Scientist: How does a small protein grip an exposed sheet where greasy side chains lie among charged ones? It has to cover the former without stranding the latter away from water. Our target is single-stranded DNA-binding protein 1 from Clostridium acetobutylicum, and the design is an 85-residue minibinder.

The target is: MNKILLIGRMTKNPSIKQIETTGNNRCNFTIAVNRRVRNTNGENEADFIPVTVWGKTAENVARYMKKGYLVGVSGRLQVRTYQDVDGNRKYITEVVGEEVQFLETKKEAV

The starting design is: GLFSEEQIGGVPMIIFVYPAKNGSWTVELRVIATDPHGKETEIADFIRQPTKKAAKKLAKRVRKFAKRGAKEMAAEIAEEAAALQ

In silico complex, binder last:
Amino acid sequence: MNKILLIGRMTKNPSIKQIETTGNNRCNFTIAVNRRVRNTNGENEADFIPVTVWGKTAENVARYMKKGYLVGVSGRLQVRTYQDVDGNRKYITEVVGEEVQFLETKKEAV
Amino acid sequence: GLFSEEQIGGVPMIIFVYPAKNGSWTVELRVIATDPHGKETEIADFIRQPTKKAAKKLAKRVRKFAKRGAKEMAAEIAEEAAALQ
């Protein structure tokens, strides 16, 4: 099983790009997910989790989601490879969102 | 008060909605985790809302998201179990 569920706030407006070779849409965004552990100042820290979404989901995120929105992300962890400029194989682990659900706008937050 | 309780991959997620200061309201998302020694730990997240109505609306949306995620996990588990026959 490979499943990720996240609830967090959009850190900026999402951006969408069409991949020239396939014509598929890709949207990248980052969500801030609060940690439950206080820092030395009594403040909660956050994890900033990059999310990639594709196709129709990418179009919907770019159209409907904005900075400061609280969203639920359902997806999976994916490992992809590439070669760097020196020819070394590199591995990137990323969250691929399968569904992104609106939970709250920034205006609805206290 | 208790708004709902969901099971996500066998992990309880509990949603509370209750009043806070100055007429505002809190949505509390509580997860109960069990370590390998059987010790339970609660992890909670707190989201403030300006009104009771707004808090209940958020809680309903979170519940819907959690139920959907639990259903997707159950479907993946069933597929994996069938592959092991």

Colleague: Nothing here comes from an assay; structures and binding effects alike are a model's predictions. The starting design has no reliable placement on the target. It is our first template, meaning the best design so far, from which each mutant is made.

Scientist: What does R61->K do in the binder's helix?

Colleague: It is expected to hurt slightly. Lysine keeps the charge but has fewer hydrogen-bond donors. Neither version docks convincingly, so contacts can't explain the difference.

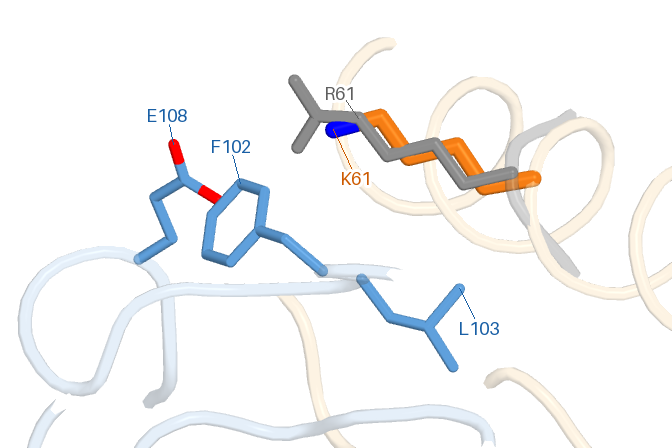
R61->K near target F102, L103 and E108, with the old side chain gray, the new one orange and target residues blue. In every panel, a dashed line is a polar contact in that particular model; the text goes by what most predictions agree on, which may be fewer bonds.

Scientist: And R61->I, E72->D and E80->F together?

Colleague: That mutant is predicted to bind worse. The helix swaps two charges for hydrophobic groups and has an acid shortened, but with the placement still uncertain, the cause is unclear.

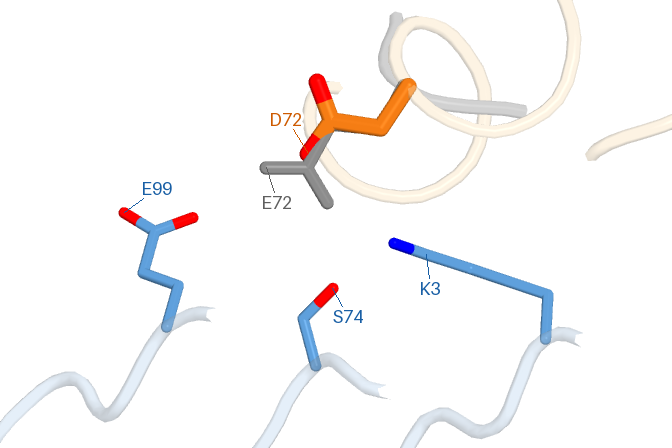
E72->D with target K3, S74 and E99.

Scientist: What about V62->S?

Colleague: Predicted binding is about the same. A small hydroxyl-bearing side chain replaces a hydrophobic one on the helix, and the binder remains unsettled.

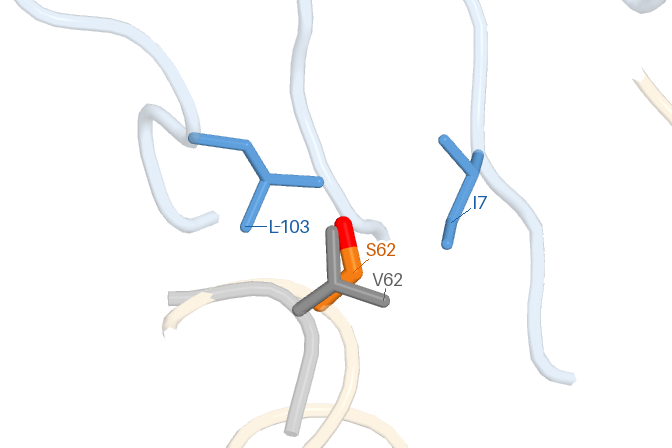
V62->S with target I7 and L103.

Scientist: Suppose D45->H in the fourth strand accompanies G69->V in the helix.

Colleague: The pair is expected to make little difference. No dependable interface emerges, and the starting design remains the template.

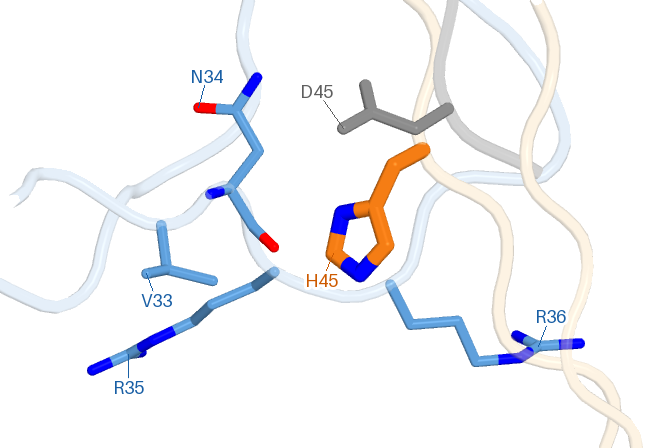
D45->H with target V33, N34, R35 and R36.

Scientist: And G69->V with K39->E?

Colleague: This is expected to help slightly, and it becomes the template. The binder now has a credible placement, with V69 against target L5, while E39 makes no lasting contact. Valine plausibly offers the leucine a nonpolar surface that glycine lacks, though neither substitution is tested alone.

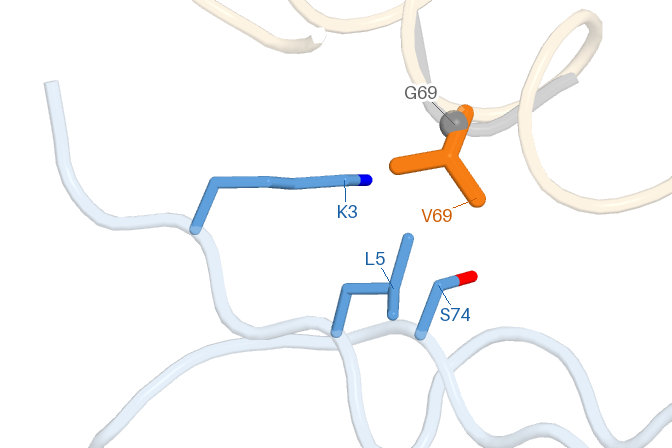
G69->V with target K3, L5 and S74.

Scientist: What comes of I15->L in the second strand?

Colleague: Essentially no change in predicted binding. Neither isomer steadily touches the target. Elsewhere, binder E42 and I43 pick up target R38 and R35, while the helix loses contacts with target L103, S74 and E99. These may cancel, and the template stays.

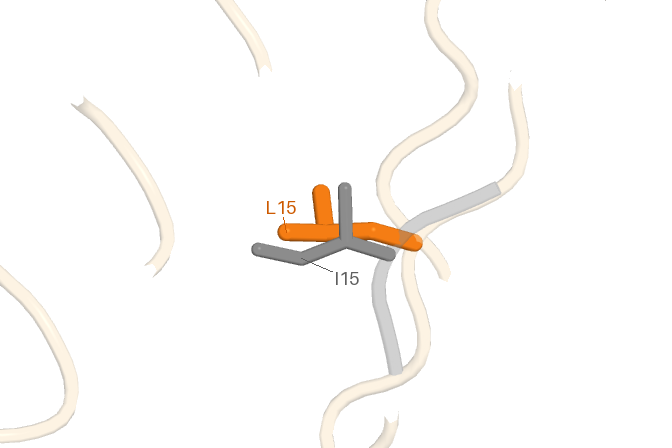
I15->L, with no target residue close enough to draw.

Scientist: How about N22->K, A44->V and R61->K?

Colleague: The mutant is predicted to bind about as well, so it isn't kept. Where A44 grazes the target, V44 forms a backbone hydrogen bond with target R36 and leans on R38. K61 keeps arginine's hydrogen bond to the backbone of target L103 but loses its contact with F102. Binder position 22 stays uninvolved.

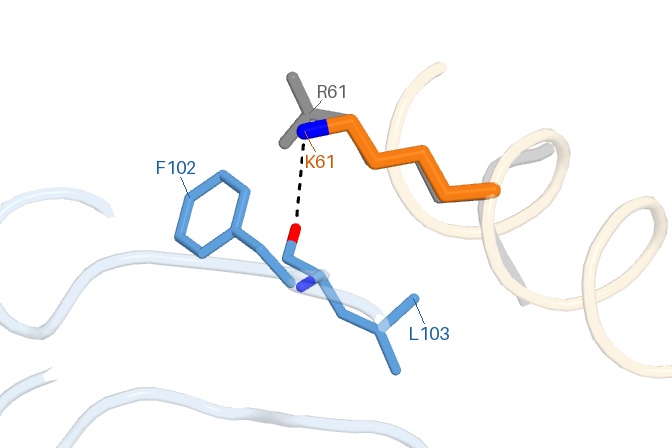
R61->K with target F102 and L103.

Scientist: What does I77->Y do, further along the helix?

Colleague: It is expected to help a little, and it is carried forward. Both side chains rest on target M1, whose flexible side chain can suit aliphatic or aromatic partners. The new contacts lie elsewhere: binder E42 pairs its backbone with target R38, and binder I43 meets target R35. The benefit may therefore be indirect.

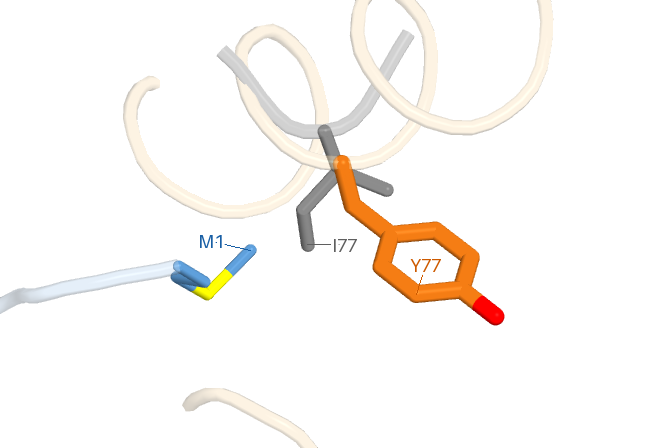
I77->Y with target M1.

Scientist: And D45->H by itself on this template?

Colleague: That is predicted to bind worse. D45 lies against target N34 and hydrogen-bonds to it, whereas with histidine the docking becomes uncertain. In this particular arrangement, the short carboxylate seems the better partner for that amide.

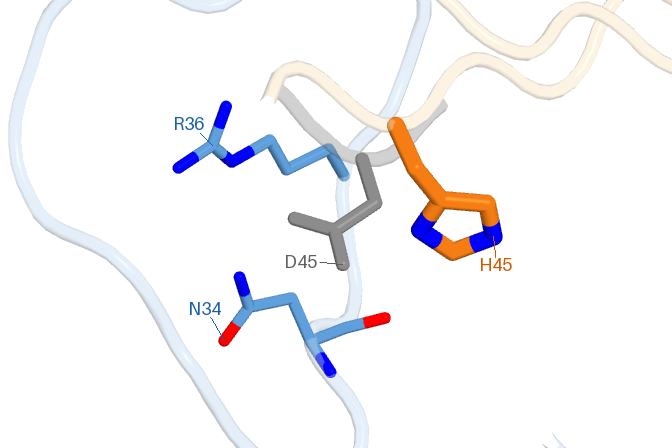
D45->H with target N34 and R36.

Scientist: What about R30->Y, P50->Y and R68->S?

Colleague: Together they are expected to hurt badly, and no reliable placement survives. In the template, R68 forms a salt bridge with target E99 and a hydrogen bond with Q101, which serine is probably too short to replace. But binder R30 also touches target R38, despite their like charges, and P50, though without steady contact, may shape its loop. The blame can't be apportioned.

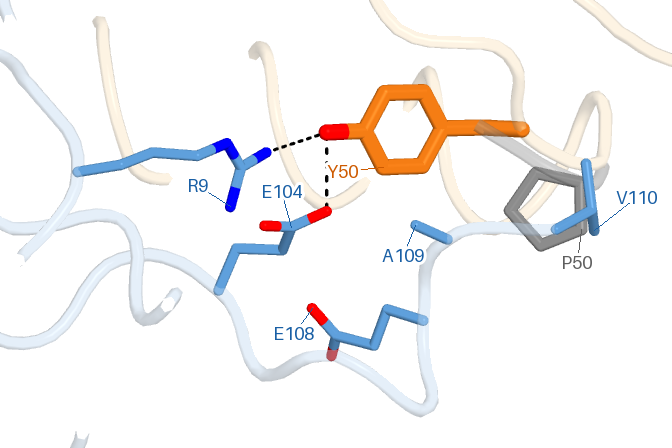
P50->Y with target R9, E104, E108, A109 and V110.

Scientist: How do I8->Y, N22->I and S24->Y fare?

Colleague: The mutant is predicted to bind far worse. Beforehand, I8 rests on target L5, N22 brushes target V110, and S24 has no regular partner. Afterwards, the binder's position is doubtful. The bulky rings might disturb the fit or the binder's own fold.

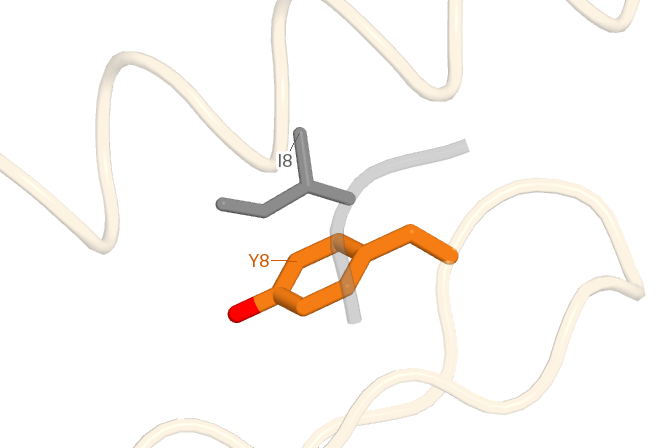
I8->Y, with the old binder laid onto the new pose and no target residue near enough to draw.

Scientist: And R30->E with R61->L?

Colleague: The pair is expected to hurt, and it leaves the docking unresolved. An acid at binder position 30 should in principle relieve repulsion from target R38. However, R61 lies along target F102 and L103 and hydrogen-bonds to the L103 backbone, which a leucine side chain cannot do. Either substitution could be responsible.

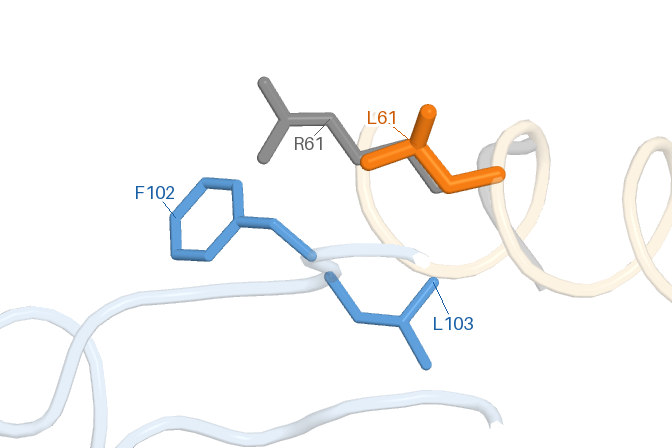
R61->L with target F102 and L103.

Scientist: What happens with A44->K, F65->Y and E80->Y?

Colleague: This mutant is predicted to bind much worse, and it has no trustworthy placement. All three positions are at the template's interface. A44 pairs its backbone with target R36, E80 hydrogen-bonds to the backbone of target M1, and F65 nestles among target L5, G72, V73, S74 and Q101. Burying a tyrosine hydroxyl there could be costly, although that change isn't isolated.

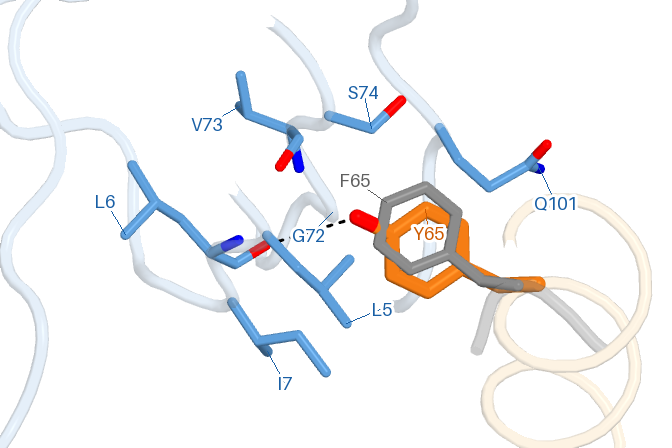
F65->Y with target L5, G72, V73, S74 and Q101 among the residues drawn.

Scientist: What about F16->Q, D45->H and the reversion Y77->I?

Colleague: That combination is predicted to bind far better, and it becomes the template. The binder shifts on the target. Where D45 holds target N34, H45 hydrogen-bonds to the backbone of target L5 and lies against L6 and I7. Binder I43 and I47 gain target L5 and I7 respectively, and the backbone of binder F46 now bonds to target N34. In exchange, binder I8, L29 and E28 let go of target L5, I7 and R38. I77 still touches target M1, and position 16 has no steady contact either way.

Scientist: Why would histidine behave differently here?

Colleague: Perhaps it suits only the shifted arrangement, where the fourth strand covers the target's hydrophobic strand. D45->H is expected to hurt alone and to be neutral alongside G69->V, so the credit goes to the combination.

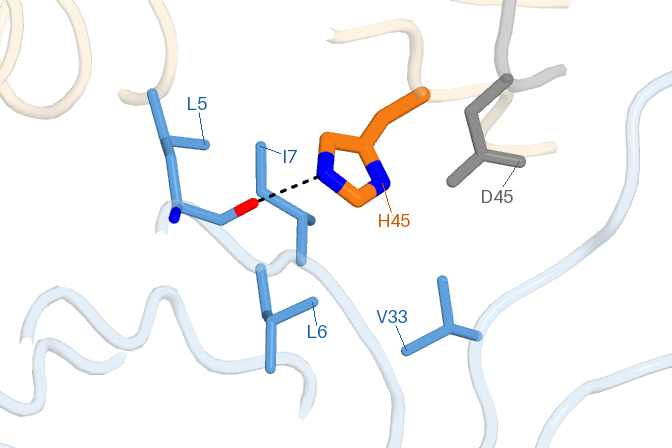
D45->H with target L5, L6, I7 and V33, the old binder laid onto the new pose.

Scientist: What do G10->S and S24->T do?

Colleague: They are expected to hurt greatly. Neither original residue has a steady target partner, yet the docking becomes unreliable. The contacts don't explain it.

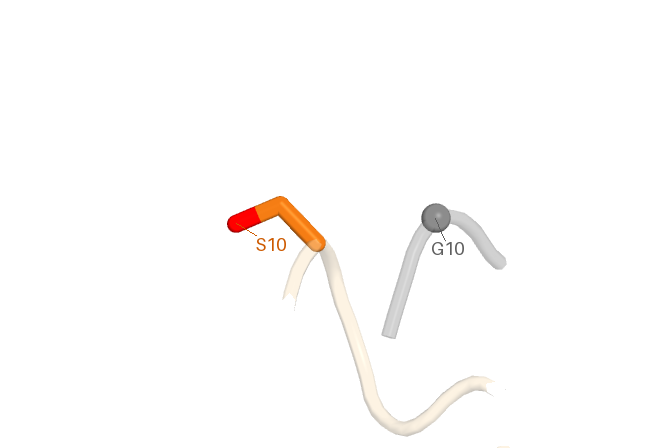
G10->S, with the old binder laid onto the new pose and no target residue within drawing range.

Scientist: And G10->S with S4->T and P12->R?

Colleague: This mutant is predicted to bind slightly better, and all three substitutions enter the template. None of these positions holds the target before or after, but binder R61 regains its hydrogen bond to the backbone of target L103, suggesting an indirect effect. Serine at position 10 is apparently tolerated in this company.

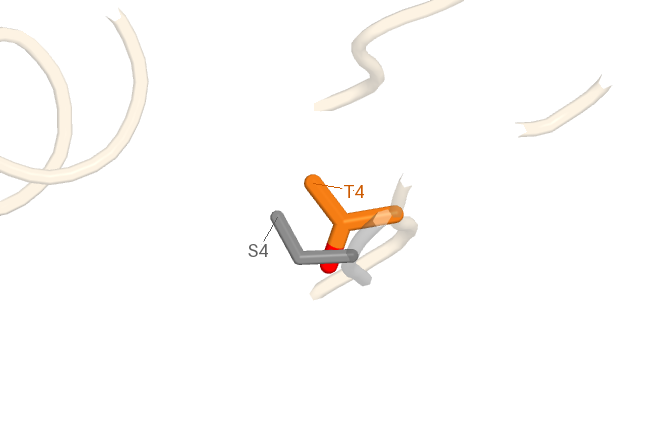
S4->T, with no target residue near enough to show.

Scientist: How about F3->Y, N22->G and S24->T?

Colleague: Predicted binding hardly moves, so the template stands. These positions still lack steady contacts, though binder K21 gains a hydrogen bond to the backbone of target N41. S24->T, too, seems tolerable in some settings.

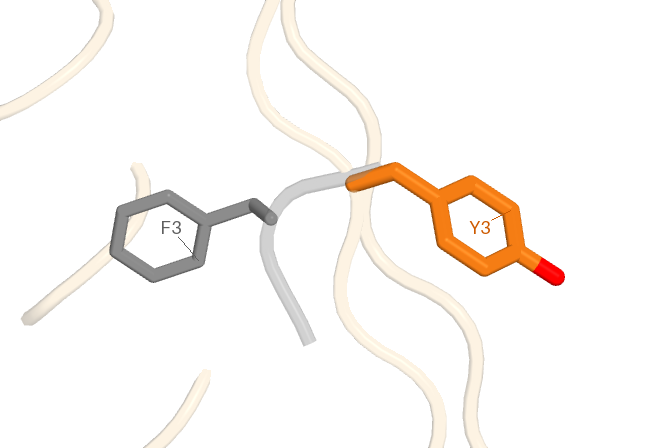
F3->Y, with no target residue close enough to appear.

Scientist: And R61->K, V69->G and I77->L?

Colleague: That set is expected to hurt. K61 still touches target L103, but its hydrogen bond moves to the backbone of target E104, and L77 keeps target M1. G69 only skims target K3, L5 and S74, which valine covers. Binder F65 trades target L5 for I7, while binder I47 and Q49 lose target L70 and E104. New contacts, including a salt bridge from binder E76 to target R76, apparently don't compensate. Losing valine's bulk is a plausible cause, though not an isolated one.

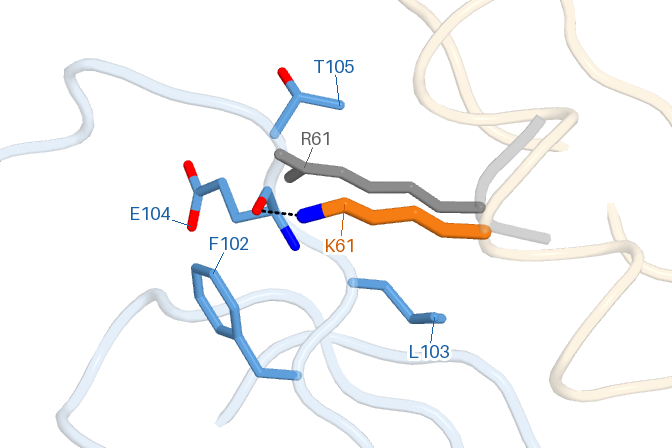
R61->K with target F102, L103, E104 and T105.

Scientist: Which design comes out best overall?

Colleague: The one carrying S4->T, G10->S, P12->R, F16->Q, K39->E, D45->H and G69->V. It is predicted to bind far better than the start, with a confidently modelled interface.

Its sequence is: GLFTEEQIGSVRMIIQVYPAKNGSWTVELRVIATDPHGEETEIAHFIRQPTKKAAKKLAKRVRKFAKRVAKEMAAEIAEEAAALQ

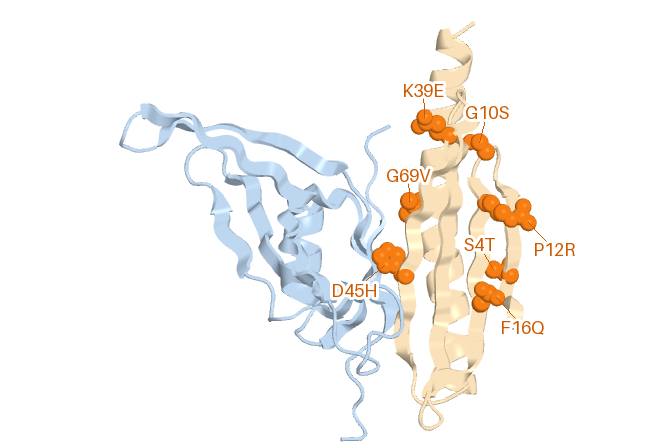
The whole final complex, with the target pale blue, the binder pale orange and side chains that differ from the start as orange spheres.

Scientist: So what does this target want from a binder?

Colleague: The predictions favor a strand and a helix that together cover target L5, I7 and L70. On the binder's strand, that means hydrophobic I43 and I47 flanking H45, which reaches the target's backbone in the shifted arrangement. On the helix, it means aliphatic L58, V62 and V69 around the ring of F65, with M73 and I77 against target M1.

Around that patch, they favor long polar side chains. Binder R61 reaches the backbone of target L103, R68 pairs with target E99 and Q101, Q49 with target E104, E72 with target K3, and E80 with the backbone of target M1.

They disfavor combinations that make binder position 61 aliphatic, shorten R68, return V69 to glycine, or put tyrosines at 65 and 80, though these warnings come from grouped substitutions. Changes away from the interface can also sway predicted binding, so each substitution is best judged in the sequence that will carry it.